# Designing a minibinder against an integrase DNA-binding domain-containing protein

A phenylalanine on a target strand anchors this site, with a strand and two helices of the 67-residue binder gathered around it. The target is an integrase DNA-binding domain-containing protein, possibly just one domain of it. All structures and binding effects here are computed, not measured.

Target: MEATIDSKALYALQPKPKPYKTAIGHGLYLLTKPNGSKLWRLKYYFERREQTLSIGAFPAVSLAQAIKASDAARAALKSGTNPNAARKAERAERSQQRARAKAFRLVMSLDHALTIETPRQILSLTPEQTAAVRAFLLATPEGTSHAAD

Starting binder: QELVIEIPESELTDEMYEQSERAVSILKEYIEENDVSDFGKLSEEKKRSIREFFANFRDPFLRIFSQ

A model of the two together, with the target as the first chain:
């Protein structure tokens, strides 16, 4: 998307008694609120319903970044994904991950598949991947393993 | 018989937790390429991160691989 408005013009936008929109293109606009906040929004349709995606605040999110985010959201729409649903799912996953208690566990299945659990991540390996990791762990750089005994 | 080894929180420093998260992220990316046997393609920094992780957790890894 080719930008037709300058960032200097966006900085110059003044608050008014009612919120107002400044269009950038293709459903992307900047919402200027009476309190002076400037928020990037993308208007789009999904399943015949009007939706609004919140992208972030100007100037923390620059005009170029907002255009990039808008283009990414439109690409997701073309592939059949609702950008709002994807954003909501990502936020929920991040909150759940942060709420996990600190833990470190190794689990070896009967089929010789290793699972590594850290507070923020779970890595599940196939038996073939497990064998490769085992080989990497047991491989020692020459010249250091002897001294470490 | 499934084998489970859990490391008590009291034995782990915040640095060891961060090393484990970094190493697991590197392994996830590498395994998605399905080229685990060729660790030579990893940068020396990434190799060091993985080696430090394994060194800090060597005993648990050796125990779980001994099965």
């Amino acid at each position: 998307m080719e930008a037709t408005i300058d960032s200097k013009a966006l900085y110059a936008l003044q608050p008014k008694p009612k919120p107002y929109k400044t269009a950038i293109g293709h459903g992307l606009y900047l919402l200027t609120k009476p309190n002076g906040s400037k928020l990037w929004r993308l208007k789009y349709y999904f399943e015949r319903r009007e939706q609004t995606l919140s992208i972030g605040a100007f100037p923390a999110v620059s005009l170029a970044q907002a255009i990039k985010a808008s283009d990414a959201a439109r690409a997701a729409l073309k592939s059949g994904t609702n950008p709002n649903a994807a954003r909501k799912a990502e936020r929920a996953e991040r909150s759940q991950q942060r709420a996990r208690a600190k833990a470190f566990r190794l689990v070896m299945s009967l089929d010789h598949a290793l699972t590594i659990e850290t507070p923020r991540q779970i890595l599940s390996l196939t038996p073939e991947q497990t064998a490769a990791v085992r080989a990497f762990l047991l491989a020692t750089p020459e010249g250091t393993s002897h001294a470490a005994d | 018989q499934e084998l489970v080894i859990e490391i008590p929180e009291s034995e782990l420093t915040d640095e060891m937790y961060e090393q484990s998260e970094r190493a697991v992220s590197i392994l996830k990316e590498y395994i998605e390429e399905n080229d685990v046997s060729d660790f030579g393609k990893l940068s020396e920094e990434k190799k060091r991160s993985i080696r430090e992780f394994f060194a800090n957790f060597r005993d648990p890894f050796l125990r779980i691989f001994s099965q």

The binder's strand pairs with the target's from Phe104 to Met108. Its first helix runs past target Thr118 to Leu123, and its second meets the target helix carrying Val133, Phe136 and Leu137. Residues numbered 100 or above are the target's, and the rest are the binder's unless stated. Each trial modifies the template, the best design so far.

## Trial 1

Changing valine 36 to alanine leaves predicted binding about the same. This loop residue trades a glancing touch on Ala132 for packing against Gln129, and the starting design remains the template.

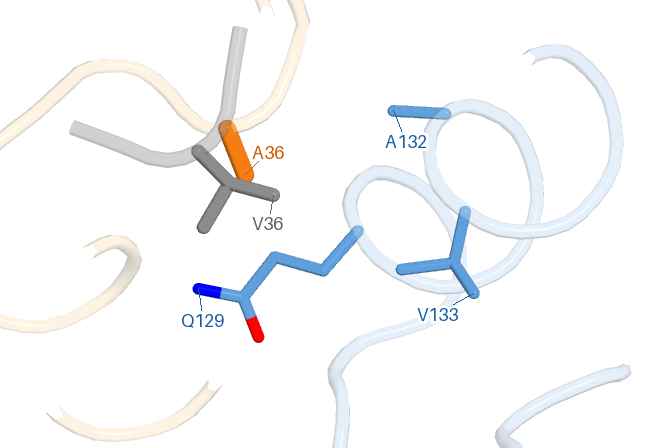
Valine 36 to alanine near Gln129, Ala132 and Val133, with the old side chain gray, the new one orange and the target blue. Only one of the repeated predictions is pictured each time, with dashes for its possible hydrogen bonds; only those that persist from model to model count as bonds in the text.

## Trial 2

Glutamate 9 to valine, phenylalanine 39 to isoleucine and phenylalanine 53 to tyrosine together make little predicted difference. Val9 finds Pro119, Ile39 adds Val133 to its Phe136 contact, and Tyr53 stays on Phe104. Losses at Phe61 and Ile64 may offset these gains.

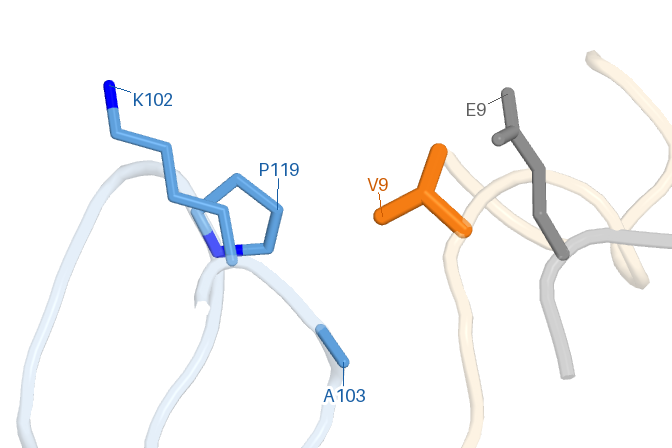
Glutamate 9 to valine near Lys102, Ala103 and Pro119, with the old binder superimposed.

## Trial 3

With isoleucine 31 to phenylalanine, the design is predicted to bind more tightly. From the first helix, isoleucine packs only against Gln129, whereas the ring also reaches Leu125 and Val133, probably burying more hydrophobic surface. This becomes the template.

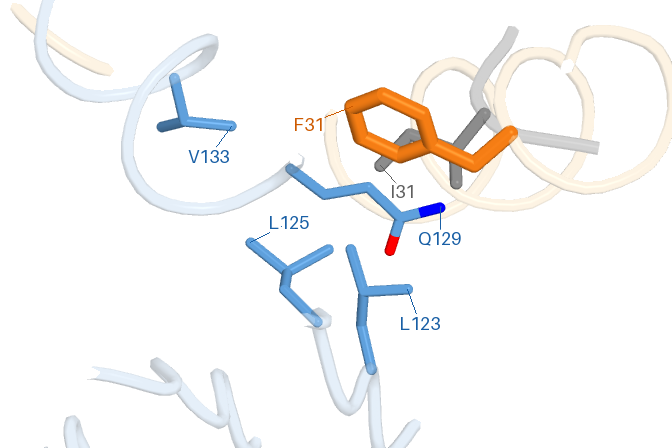
Isoleucine 31 to phenylalanine among Leu123, Leu125, Gln129 and Val133.

## Trial 4

Isoleucine 5 to methionine, arginine 58 to tyrosine and isoleucine 64 to valine give a design predicted to bind more weakly. Met5 preserves the backbone pairing with Leu106, and Tyr58 packs on that same leucine. The shorter Val64, however, loses Leu106, Val107, Met108 and Leu114, making it the likeliest cause.

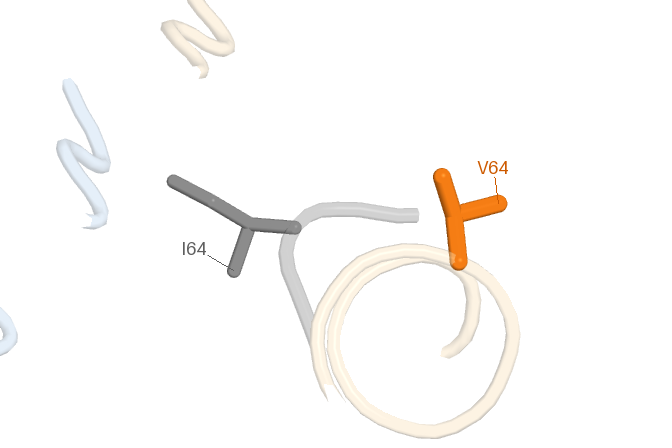
Isoleucine 64 to valine, with the old binder superimposed and no target residue close enough to draw.

## Trial 5

After valine 24 to proline, leucine 27 to asparagine and phenylalanine 61 to alanine, the binder is predicted to bind far more weakly. No reliable bound arrangement emerges. In the template, Val24 and Leu27 cover Leu123, while Phe61 lies against Leu106, Ile116 and Leu137. Stripping this hydrophobic bulk and putting proline inside a helix could both contribute.

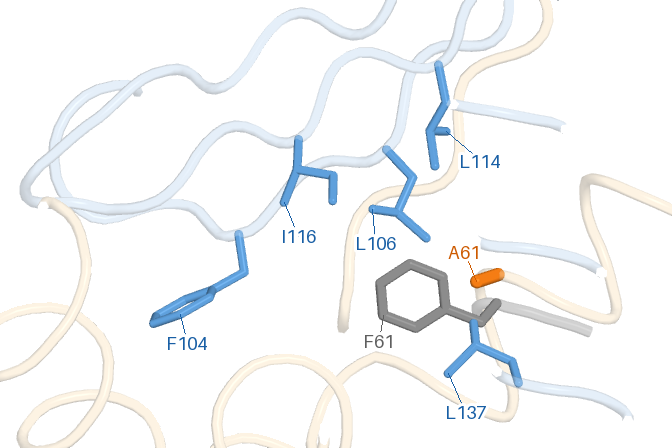
Phenylalanine 61 to alanine beside Phe104, Leu106, Leu114, Ile116 and Leu137.

## Trial 6

Glutamate 9 to aspartate, serine 25 to threonine and phenylalanine 54 to leucine leave predicted binding essentially unchanged. Asp9 loosens from Lys102, but Thr25 keeps a hydroxyl for bonding to Gln121. Leu54 gives up Val133 while holding Phe136 and Leu137, so a ring seems dispensable there.

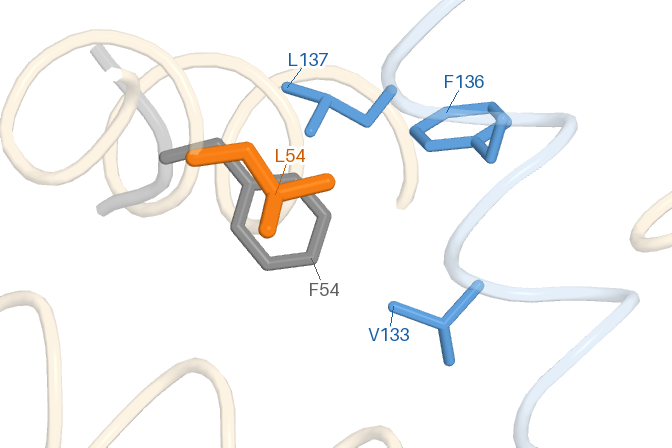
Phenylalanine 54 to leucine against Val133, Phe136 and Leu137.

## Trial 7

The design carrying glutamate 6 to tyrosine, glutamate 21 to serine and lysine 28 to valine is predicted to bind far more weakly. Tyr6 still packs on Arg105. Ser21 loses the glutamate's hydrogen bonds to Thr118, Gln121 and the Arg120 backbone, and Val28 loses the lysine's bond to the Ile122 backbone. Both are probably too short to tether the first helix.

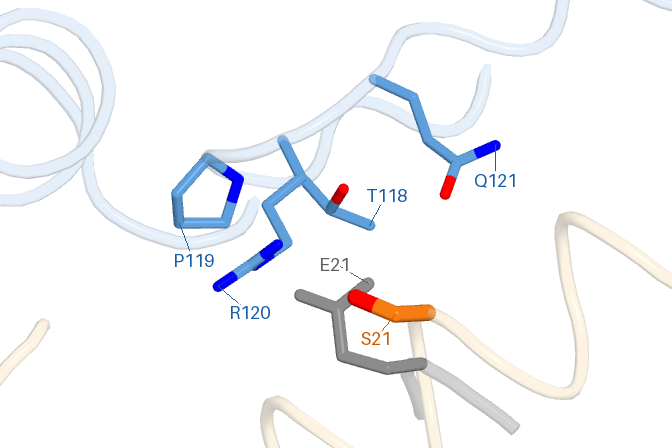
Glutamate 21 to serine beside Thr118, Pro119, Arg120 and Gln121.

## Trial 8

With glutamate 21 to aspartate alone, the design is predicted to bind more weakly. Aspartate keeps the charge and the Thr118 hydrogen bond, but its side chain no longer bonds to Gln121 or the Arg120 backbone. Reach appears to matter here, beyond charge.

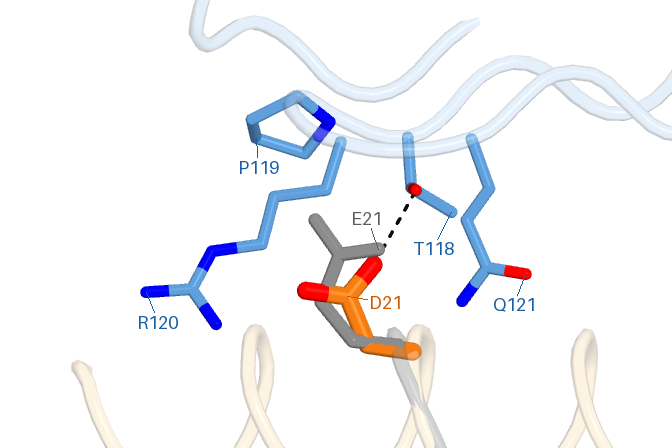
Glutamate 21 to aspartate beside Thr118, Pro119, Arg120 and Gln121.

## Trial 9

Glutamine 1 to serine, lysine 28 to arginine and phenylalanine 39 to leucine yield a design predicted to bind more tightly. Ser1 settles against Leu110. Arg28 retains the Ile122 and Leu123 contacts and adds a hydrogen bond to Gln121, as suits its branched, donor-rich tip. Leu39 keeps Phe136 but releases Ala132 and Val133. Their separate contributions are unknown, and all three enter the template.

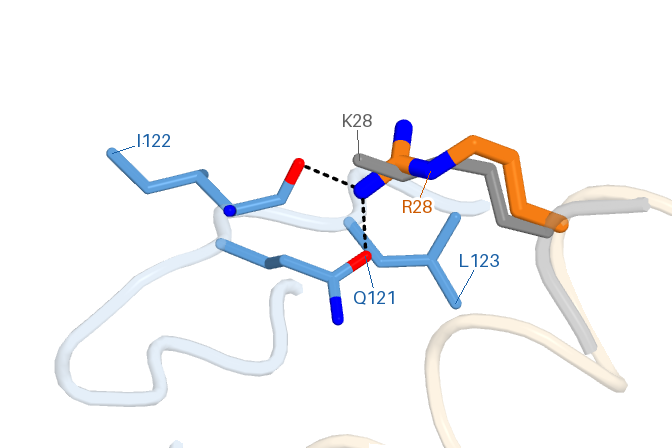
Lysine 28 to arginine alongside Gln121, Ile122 and Leu123.

## Trial 10

Replacing alanine 23 with glycine has little predicted effect. Neither residue steadily contacts the target from this spot in the first helix, and the template stands.

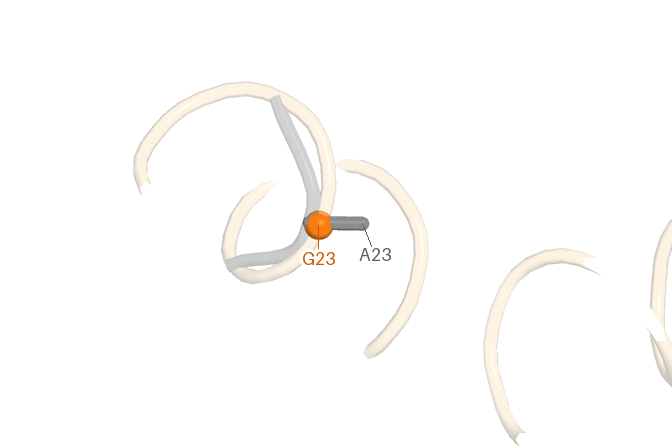
Alanine 23 to glycine, with the old binder superimposed and no target residue close enough to draw.

## Trial 11

With glutamate 6 to methionine, aspartate 38 to leucine and leucine 39 to phenylalanine, the design is predicted to bind more weakly. Met6 stays on Arg105, Leu38 finds no steady partner, and Phe39 regains Ala132 and Val133. Elsewhere Tyr17 leaves Lys102 and Phe54 leaves Phe136, but the contacts single out no cause.

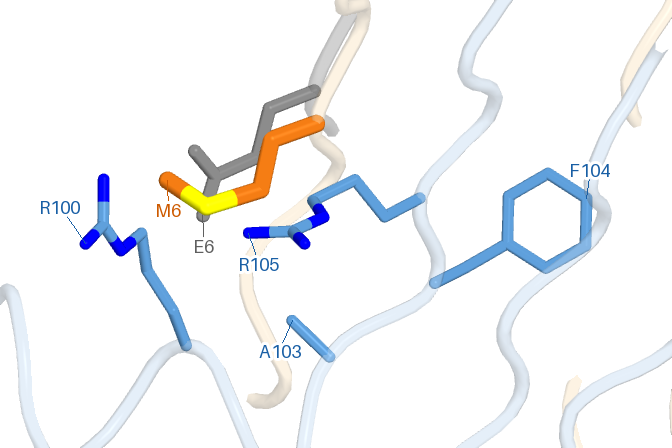
Glutamate 6 to methionine near Arg100, Ala103, Phe104 and Arg105.

## Trial 12

Combining glutamate 2 to tyrosine, phenylalanine 53 to tyrosine and phenylalanine 65 to tryptophan gives a binder predicted to bind more weakly. The tyrosines keep their predecessors' partners, Val107 and Phe104 respectively. Trp65 gains Thr130 and Val133 but loses Leu114, so the larger ring may fit less well.

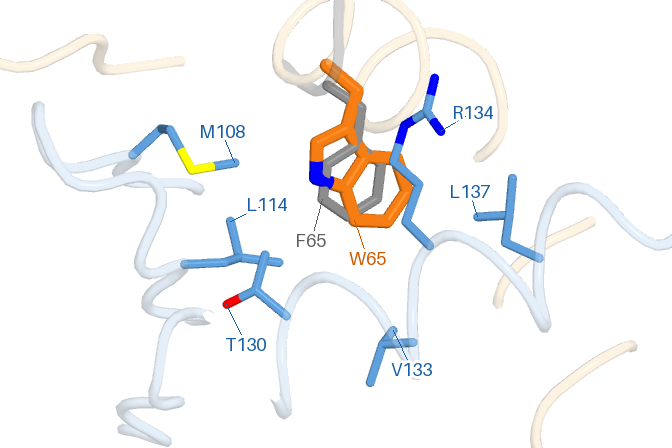
Phenylalanine 65 to tryptophan near Met108, Leu114, Thr130, Val133, Arg134 and Leu137, with the old binder superimposed.

## Trial 13

Predicted binding holds roughly steady with valine 36 to histidine, arginine 51 to isoleucine and isoleucine 64 to leucine. His36 grazes Glu128 and Ala132, and Ile51 adds Thr140 to its Phe136 contact. Unlike the earlier valine, Leu64 retains Leu106 and Met108, suggesting that side-chain size matters here.

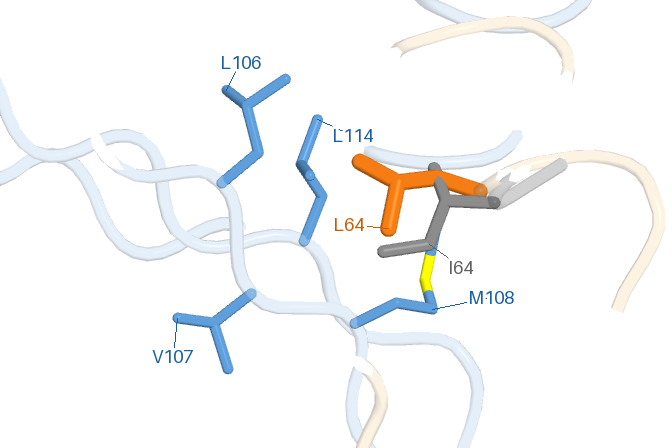
Isoleucine 64 to leucine near Leu106, Val107, Met108 and Leu114.

## Trial 14

Phenylalanine 57 to valine barely alters predicted binding. Valine still packs on Phe104, and Leu12 joins it, so ring-to-ring contact seems unnecessary at this position in the second helix.

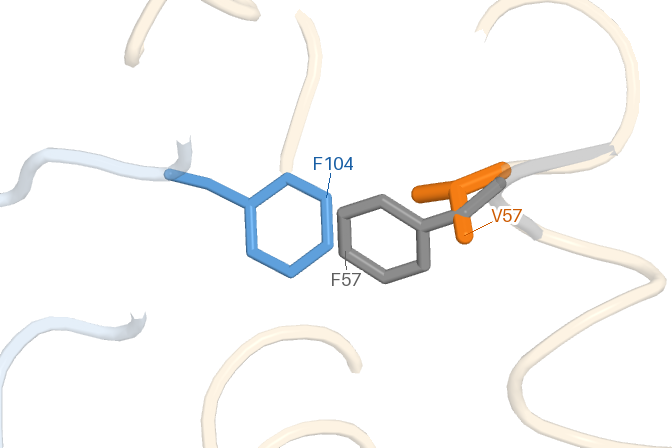
Phenylalanine 57 to valine against Phe104.

## Trial 15

Glutamate 2 to aspartate, glutamate 6 to alanine and glutamate 9 to glutamine are predicted to be about neutral together. Asp2 adds Ser109 to its Val107 contact, Ala6 only brushes Arg105, and Gln9 moves from Lys102 to Ala101. Strand pairing uses the backbone, which may explain the tolerance.

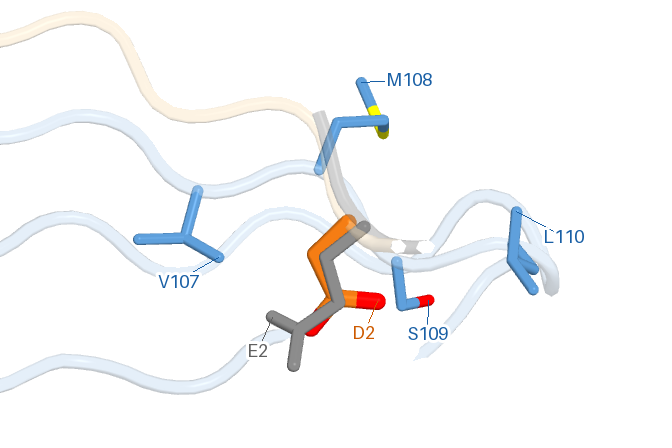
Glutamate 2 to aspartate near Val107, Met108, Ser109 and Leu110.

## Trial 16

With valine 36 to proline, predicted binding scarcely moves. Valine has no steady partner in this template and proline merely skims Glu128, consistent with a peripheral loop position.

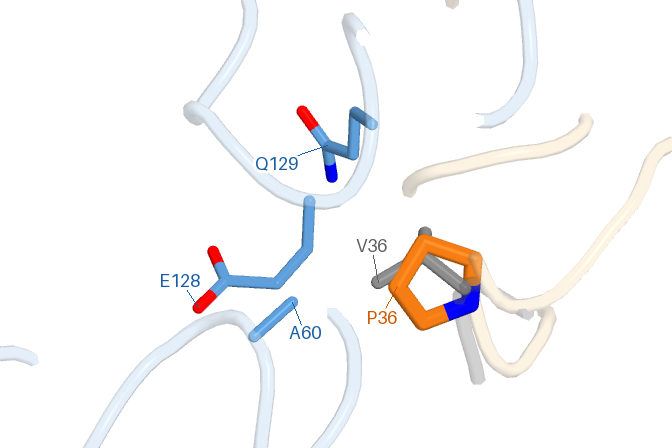
Valine 36 to proline near the target's Ala60, Glu128 and Gln129, with the old binder superimposed.

## Trial 17

Serine 20 to aspartate leaves the design predicted to bind about as well. Both residues pack on Phe104. Tyr17 loses Lys102, while Glu9 gains a backbone bond to it and Glu6 forms a salt bridge with Arg105, perhaps in compensation.

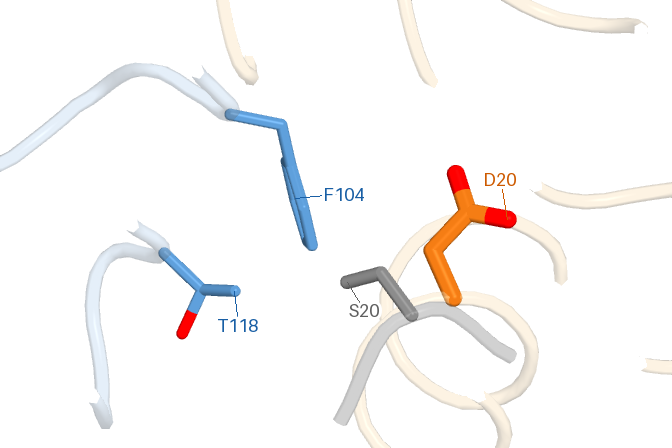
Serine 20 to aspartate near Phe104 and Thr118.

## Trial 18

Given leucine 12 to valine, leucine 39 to isoleucine and phenylalanine 53 to tyrosine, the design is predicted to bind more weakly. Val12 gains packing on Phe104 and Ile39 on Val133, while Tyr53 leaves Phe104 and only grazes Ile116. That shift may be costly, but Ile39 and Tyr53 both appear in the neutral trial 2, so the cause is uncertain.

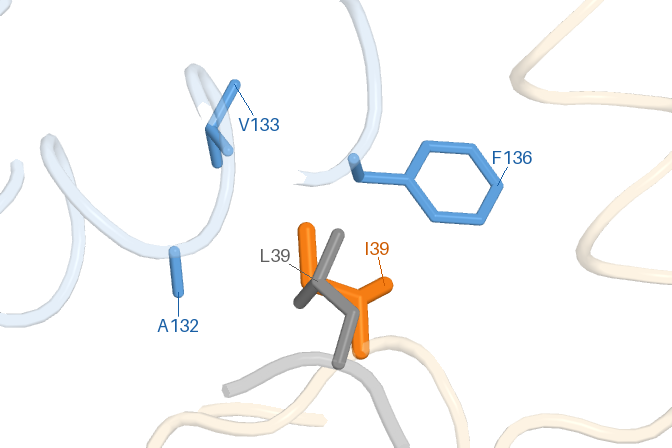
Leucine 39 to isoleucine beside Ala132, Val133 and Phe136.

## The final design

The best design is the template from trial 9, carrying Ser1, Arg28, Phe31 and Leu39. It is predicted to bind far more tightly than the start, with a confidently modelled interface.

Final binder: SELVIEIPESELTDEMYEQSERAVSILREYFEENDVSDLGKLSEEKKRSIREFFANFRDPFLRIFSQ

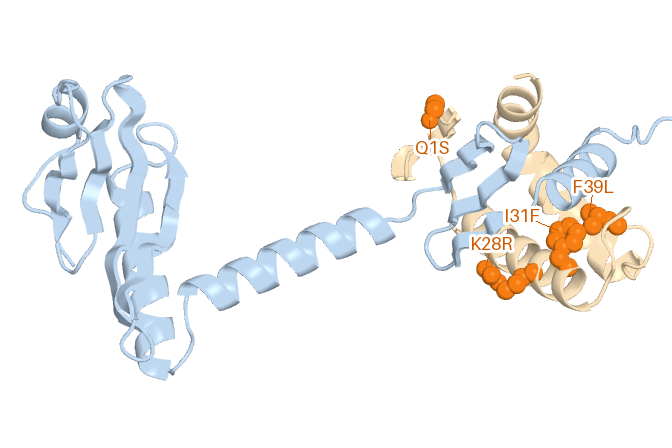
The final complex, with the target pale blue, the binder pale orange and side chains that differ from the start as orange spheres.

## What this target wants

The predictions favor a binder whose residues 3, 5 and 7 pair through the backbone with target Met108, Leu106 and Phe104. Along the first helix, they favor long polar side chains: glutamate at 21 for Thr118, Arg120 and Gln121, and probably arginine at 28 for Gln121 and the Ile122 backbone.

The remaining interface is largely hydrophobic. Phenylalanine at 31, spanning Leu125 and Val133, is the only gain traced to a single replacement. The favored design also keeps Val24 and Leu27 on Leu123, Leu39 on Phe136, and Phe61, Ile64 and Phe65 over the patch formed by Leu106, Met108, Leu114 and Leu137. Positions 54 and 57 accept smaller hydrophobic residues, and 36 is permissive.

The predictions argue most directly against shortening Glu21. On evidence from combined replacements, they also discourage small residues at 28, 61 and 64, proline at 24, a polar residue at 27 and tryptophan at 65.